Engineer: The target is a DUF6916 domain-containing protein from Ensifer, possibly a single domain of it: MELLTLQNFAGCVGQAFDLSLGESTVPLTLAEASPGTTQILPGMRRAPFSLVFRSSSAIVLPQQIYRLRNASLGALEIFLVPVARDKQGIVYQAVFN

The starting binder is this nanobody, numbered sequentially along its chain: QVQLVETGGGLVQTGGSLRLSCKASGRTSDIETNGWFRQAPGKERDFVAKIIIIFGRTTYADSVKGRFTISRDNASNMVYLLMNNLKPEDTAVYYCAAAESWNFYDNSESFFDYWGQGTQVTVSS

Backbone model:
Amino acid sequence: MELLTLQNFAGCVGQAFDLSLGESTVPLTLAEASPGTTQILPGMRRAPFSLVFRSSSAIVLPQQIYRLRNASLGALEIFLVPVARDKQGIVYQAVFN
Amino acid sequence: QVQLVETGGGLVQTGGSLRLSCKASGRTSDIETNGWFRQAPGKERDFVAKIIIIFGRTTYADSVKGRFTISRDNASNMVYLLMNNLKPEDTAVYYCAAAESWNFYDNSESFFDYWGQGTQVTVSS
Repeated sequence: MELLTLQNFAGCVGQAFDLSLGESTVPLTLAEASPGTTQILPGMRRAPFSLVFRSSSAIVLPQQIYRLRNASLGALEIFLVPVARDKQGIVYQAVFN
Repeated sequence: QVQLVETGGGLVQTGGSLRLSCKASGRTSDIETNGWFRQAPGKERDFVAKIIIIFGRTTYADSVKGRFTISRDNASNMVYLLMNNLKPEDTAVYYCAAAESWNFYDNSESFFDYWGQGTQVTVSS
């Protein structure tokens, strides 16, 4: 499998990424794709970046790897961390190095 | 509709300790974050510490790390700030704050929805 980069996700901002929980699906929206603070250095496989996803569900999912599906990128496994909750829902962050 | 009342302020010598308390009343079940701020004369109100209730995650301003400890008693809705090794520059009015949201990274005044009236802490040389 080819490594995904910031550019792959940047084109998907605003799109749904459906998270699978057994028989259920939780839709997440990709809200941001941003470069990391570190430039790519020798030995790195790609430039670091982060993604921000939003869920309108009231339930806070624990940090772990989740299976997501997106119409453009297909099936993905992404480590998500719940980093905020506001009135619009839960904010998750994924960091890629 | 959350009321916050701070107690425990006072006069203390350099190197001393104080414990501030904050009692929350009203519609407290929606509170997700508790915090402490302080305002020295002529300065803006500065972040001191916060605790995100569901994780017990604490965050501190660099100037107080290792000296101050925020804690919370969930049963009583009491929030505490234990201040050790106090310095004259810690002199300020201390405010308890609360938010109906949580965020790992946002320590700004605007994140917090409710504020107490403040309690004076004065550290003498």

Analyst: All structures and changes in binding here come from computation, not measurement.

Engineer: What does E32D do, in the binder's CDR1?

Analyst: Predicted binding is improved, and this becomes the working design. Both glutamate and aspartate form a salt bridge with target R85. The shorter side chain may hold that charge pair with less freedom to move.

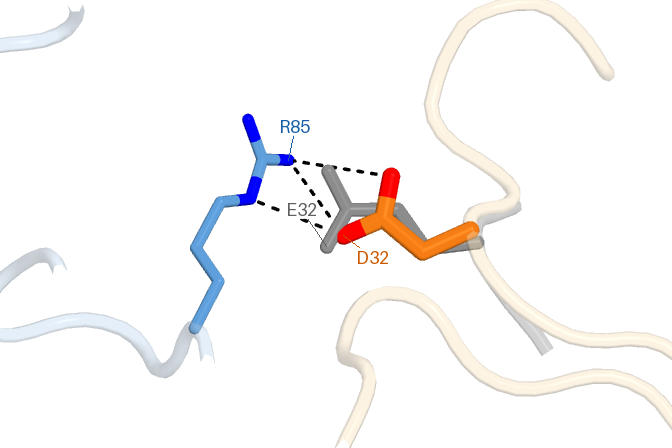
E32D beside target R85, with the old side chain gray, the new one orange and the target blue. The close-ups each come from a single predicted structure, whose polar contacts are dashed; the text follows the consensus of the predictions, so the two can differ.

Engineer: And W102F, in CDR3?

Analyst: Predicted affinity rises, so the replacement is kept. Like tryptophan, phenylalanine lies against target V60, V83, A84 and R85, with a backbone hydrogen bond to R85. It gives up target P82, but binder F55 now reaches that proline, and binder F104 gains target V81. The smaller ring may let its neighbours settle closer.

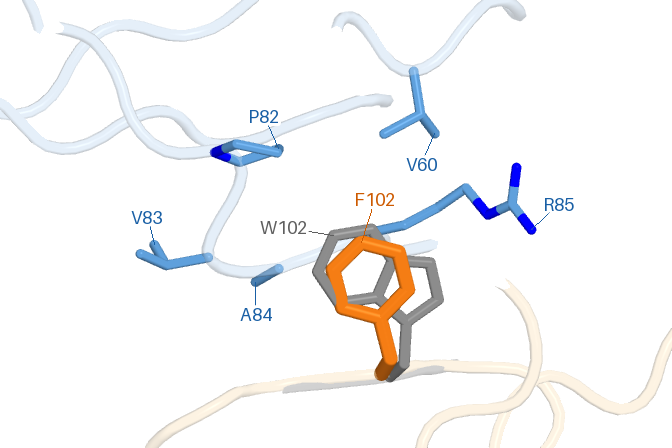
W102F with target V60 and P82 through R85.

Engineer: What about N103D, next along the loop?

Analyst: Predicted binding is essentially unchanged, and the working design keeps N103. Either side chain rests against target A84, which offers no charge for aspartate to pair with.

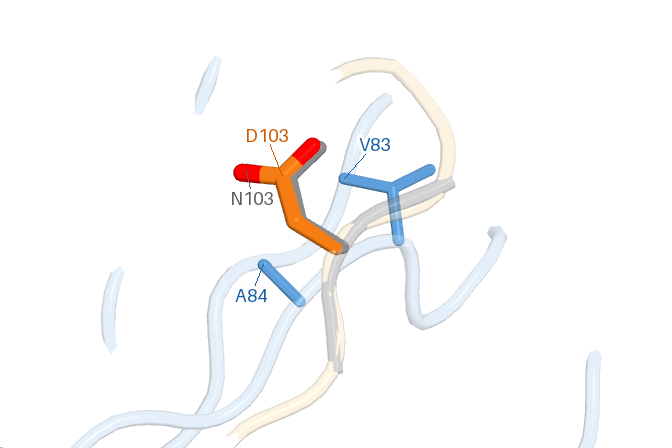
N103D near target V83 and A84.

Engineer: How does a design with F102V fare?

Analyst: Predicted affinity falls sharply. The binder can no longer be placed reliably on the target, so there are no new contacts to read. Valine is probably too small to cover the surface from target V60 to R85 as the ring does.

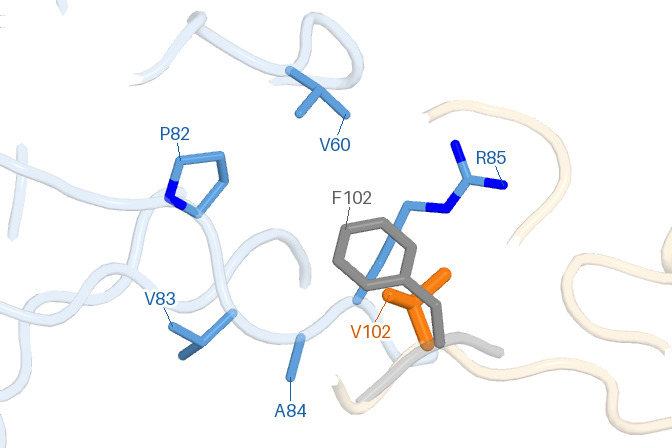
F102V with target V60 and P82 through R85.

Engineer: And F102D at the same position?

Analyst: Predicted binding is greatly reduced, again without a trustworthy bound structure. Aspartate removes the ring and would put a charge against target V60, V83 and A84, nonpolar residues unlikely to compensate it for losing water.

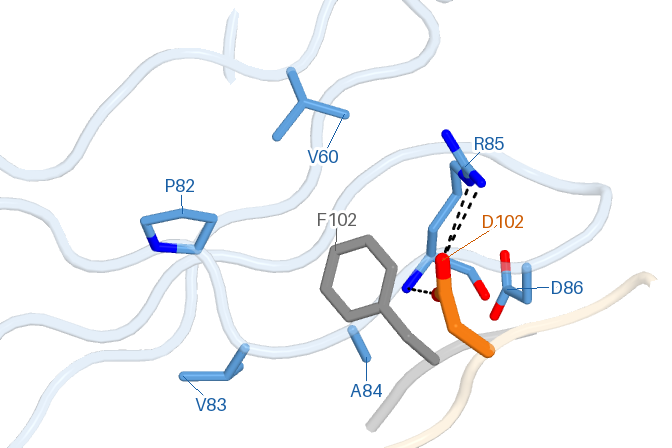
F102D with target V60 and P82 through D86.

Engineer: What happens with D106N, further along CDR3?

Analyst: It leaves predicted binding about the same and is not adopted. Neither residue keeps a lasting contact with the target, which may be why removing the charge matters so little.

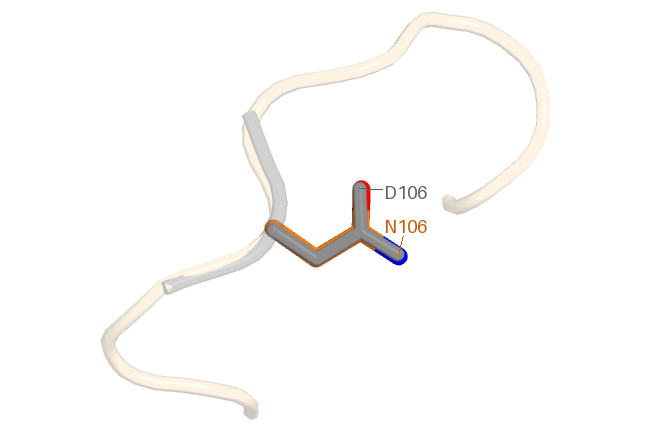
D106N, with no target residue close enough to show.

Engineer: What does Y105T do, one position earlier?

Analyst: Predicted binding is reduced. The binder's tyrosine lies against target V83 and Q93 and hydrogen-bonds to Q93, while threonine holds neither. It has a hydroxyl too, but presumably lacks the reach.

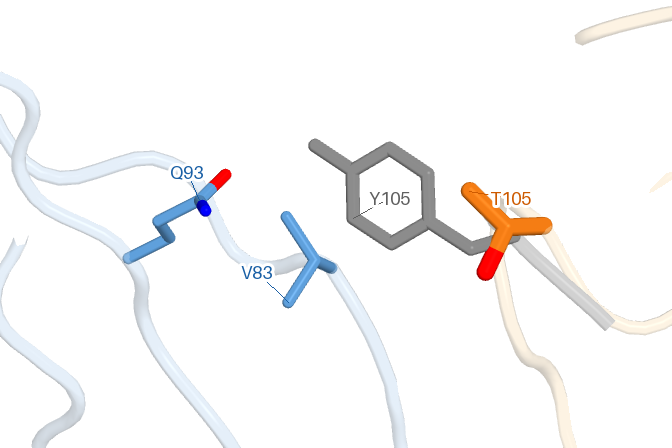
Y105T beside target V83 and Q93.

Engineer: And Y105G?

Analyst: Predicted affinity falls here too, so Y105 stays. Glycine has no side chain, and the contacts with target V83 and Q93 disappear. Since threonine also loses them, the missing ring and hydrogen bond are a likelier explanation than glycine's flexibility alone.

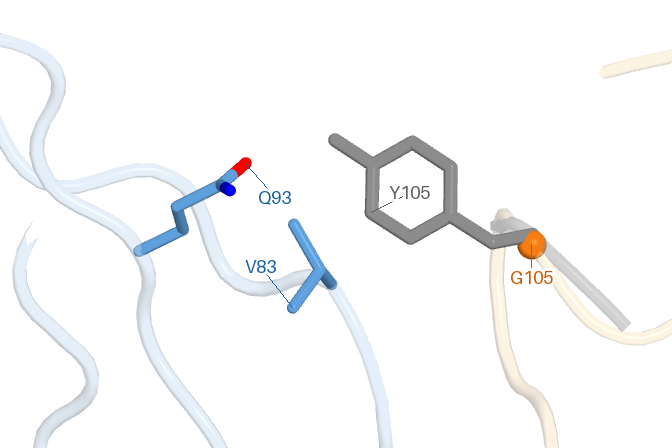
Y105G beside target V83 and Q93.

Engineer: How does F102I compare with the working design?

Analyst: Its predicted affinity falls steeply, and no dependable arrangement of the complex emerges. Isoleucine is nonpolar and larger than valine, so hydrophobicity alone seems insufficient. The patch around target V60 and V83 appears to prefer a flat aromatic ring to a branched chain.

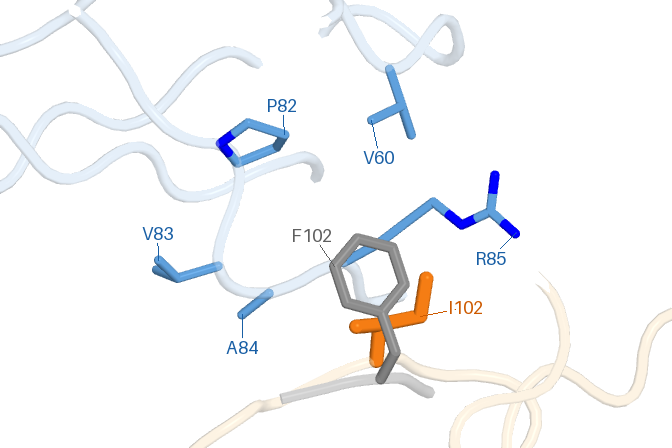
F102I with target V60 and P82 through R85.

Engineer: What about I54L, in CDR2?

Analyst: Predicted binding is much the same, and I54 remains. Both isomers touch target V60, suggesting that this nonpolar contact tolerates a shift in branching.

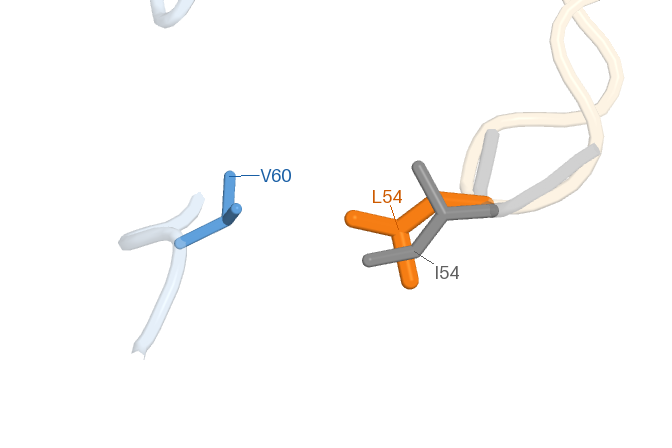
I54L next to target V60.

Engineer: And A99S, near the start of CDR3?

Analyst: Predicted affinity holds about level, so the working design keeps alanine. Neither residue engages the target consistently, and serine's added hydroxyl finds no steady partner there.

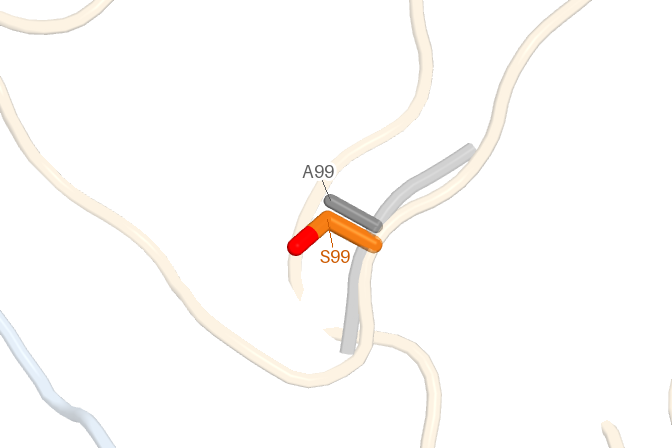
A99S, with no target residue near enough to draw.

Engineer: What comes of combining S101Y+N103D+D106N in CDR3?

Analyst: Predicted binding is improved, and all three replacements enter the working design. Binder S101 only grazes target R85 and D86, whereas Y101 lies against R85, D86 and K87. A broad ring can rest on the carbon stretches of such charged side chains. Binder D103 still touches target A84, and N106 has no persistent contact. Those two replacements made little difference singly, which points toward the tyrosine, but without a design carrying S101Y alone the gain belongs to the combination.

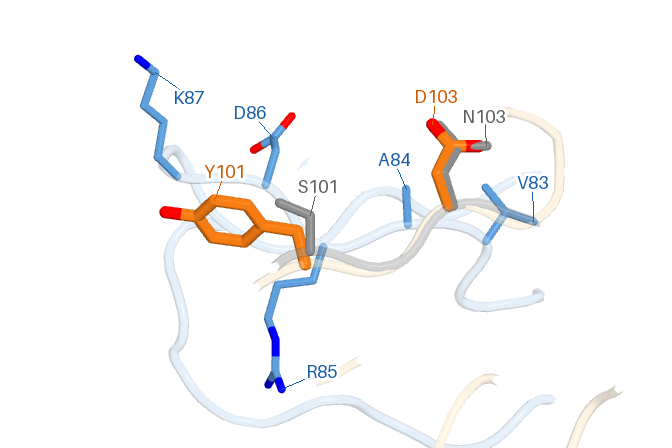
S101Y and N103D with target V83 through K87.

Engineer: How about D32N+Y101H+F102Y, across CDR1 and CDR3?

Analyst: Predicted binding is reduced, and none is kept. Binder N32 makes a hydrogen bond to target R85 in place of the salt bridge, while H101 touches the same residues as Y101. Binder Y102 keeps the backbone bond to target R85, meets P82 and hydrogen-bonds to its backbone, but loses V60, as does binder F55. The lost charge pair or nonpolar contacts could be responsible, though the three effects cannot be separated.

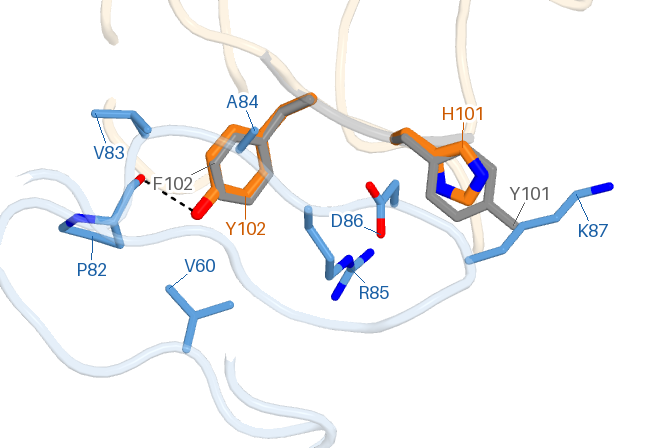
F102Y and Y101H with target V60 and P82 through K87.

Engineer: What does F55W do in CDR2?

Analyst: Predicted affinity falls, so F55 stays. Both rings sit against target V60 and P82, and the contacts do not explain the difference.

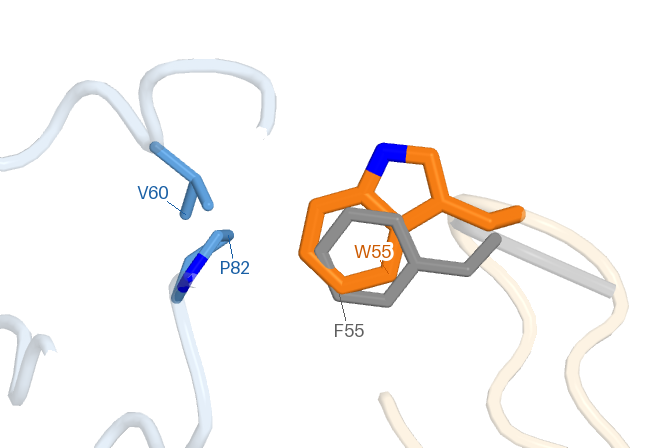
F55W beside target V60 and P82.

Engineer: And F102P, back in CDR3?

Analyst: Predicted binding is severely reduced, and the binder's placement becomes uncertain. Proline lacks the aromatic ring, as valine, aspartate and isoleucine do. It also restricts the backbone and has no amide hydrogen, which might further disturb the pairing with target R85.

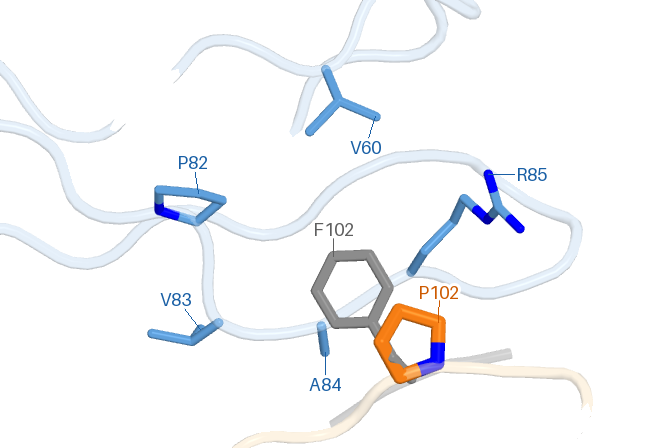
F102P with target V60 and P82 through R85.

Engineer: How does the neighbouring replacement Y101D fare?

Analyst: Predicted affinity falls, and the tyrosine is retained. Aspartate still touches target R85 and D86 but not K87, and binder F55 loses target V60. No salt bridge forms despite the basic residues nearby. The smaller surface, or repulsion from target D86, may account for the loss.

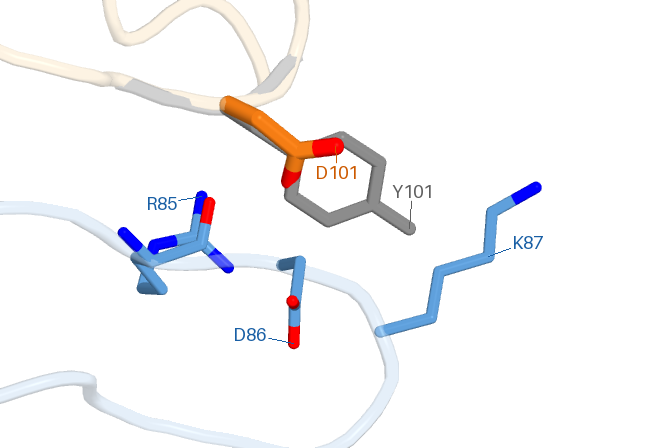
Y101D beside target R85, D86 and K87.

Engineer: What about D32L+Y101D+S108G, spanning CDR1 and CDR3?

Analyst: Predicted binding is greatly reduced, and the design is set aside. Binder L32 touches target R85 but cannot pair with its charge. Binder D101 now makes that salt bridge, without the tyrosine's contacts to target D86 and K87. Elsewhere, binder E100 gains a backbone hydrogen bond to R85, and binder F55 loses target V60. Position 108 has no stable contact either way. The new bonds apparently fail to cover the losses, though no single replacement can be blamed.

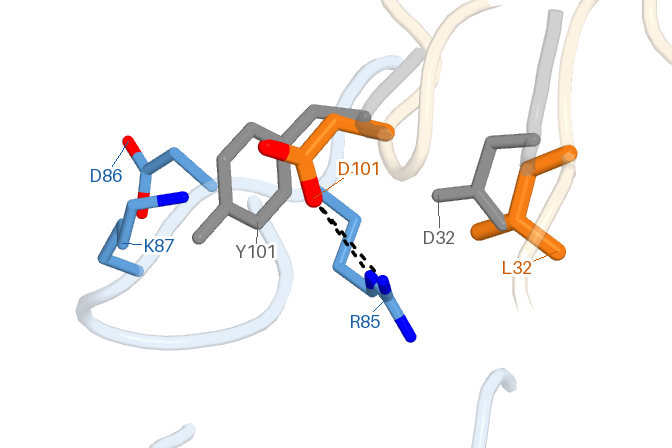
Y101D and D32L with target R85, D86 and K87.

Engineer: And F55Y+F102T+F104Y, in CDR2 and CDR3?

Analyst: Predicted affinity falls far below that of the working design, with no credible bound structure. All three phenylalanines sit at the interface, with binder F104 covering target V81, P82 and V83 and pairing with the V83 backbone. Losing the ring at 102 fits the earlier pattern, but the two added tyrosine hydroxyls could also suit this nonpolar surface poorly.

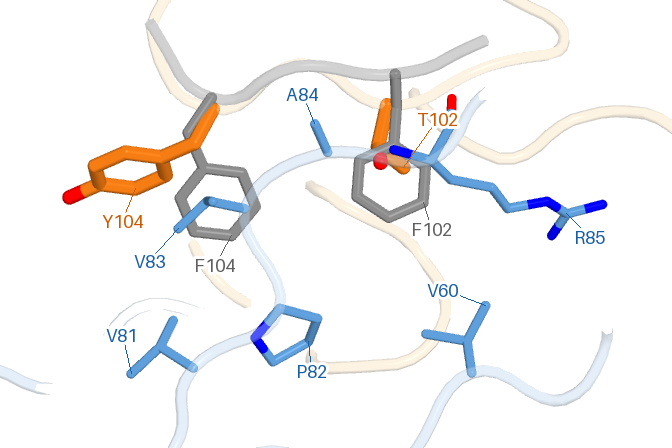
F102T and F104Y with target V60 and V81 through R85.

Engineer: Which design comes out best overall?

Analyst: The one carrying E32D+S101Y+W102F+N103D+D106N. Its predicted binding is greatly improved over the start, and its interface is modelled with confidence: QVQLVETGGGLVQTGGSLRLSCKASGRTSDIDTNGWFRQAPGKERDFVAKIIIIFGRTTYADSVKGRFTISRDNASNMVYLLMNNLKPEDTAVYYCAAAEYFDFYNNSESFFDYWGQGTQVTVSS

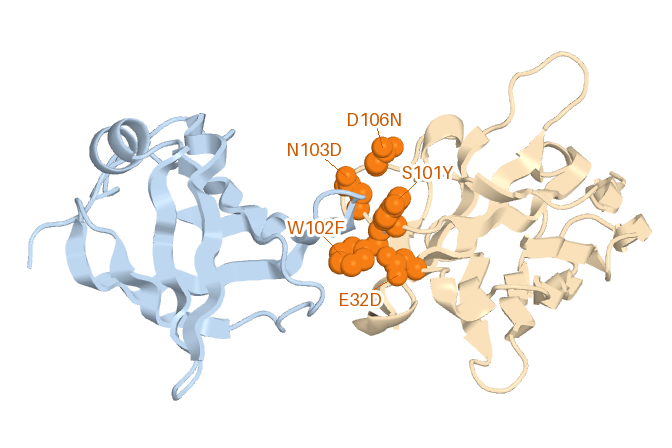
The final complex, with the target pale blue, the binder pale orange and side chains that differ from the start as orange spheres.

Engineer: So what does this target want from a binder?

Analyst: The predictions favor an aromatic CDR3 running along the target strand from V81 to D86, with backbone hydrogen bonds from binder F102 to target R85 and from binder F104 to target V83. At 102, phenylalanine does better than tryptophan. Tyrosine suits 105, where it reaches target Q93, and 101, where it spans target R85 through K87. Around that loop, they favor a short acidic side chain at binder 32 for target R85, and nonpolar ones at 54 and 55 for the patch formed by target V60 and P82.

Conservative replacements at binder 54, 99, 103 and 106 leave predicted binding about level. The predictions argue against tryptophan at 55, aspartate at 101, small residues at 105 and, most strongly, giving up the aromatic ring at 102.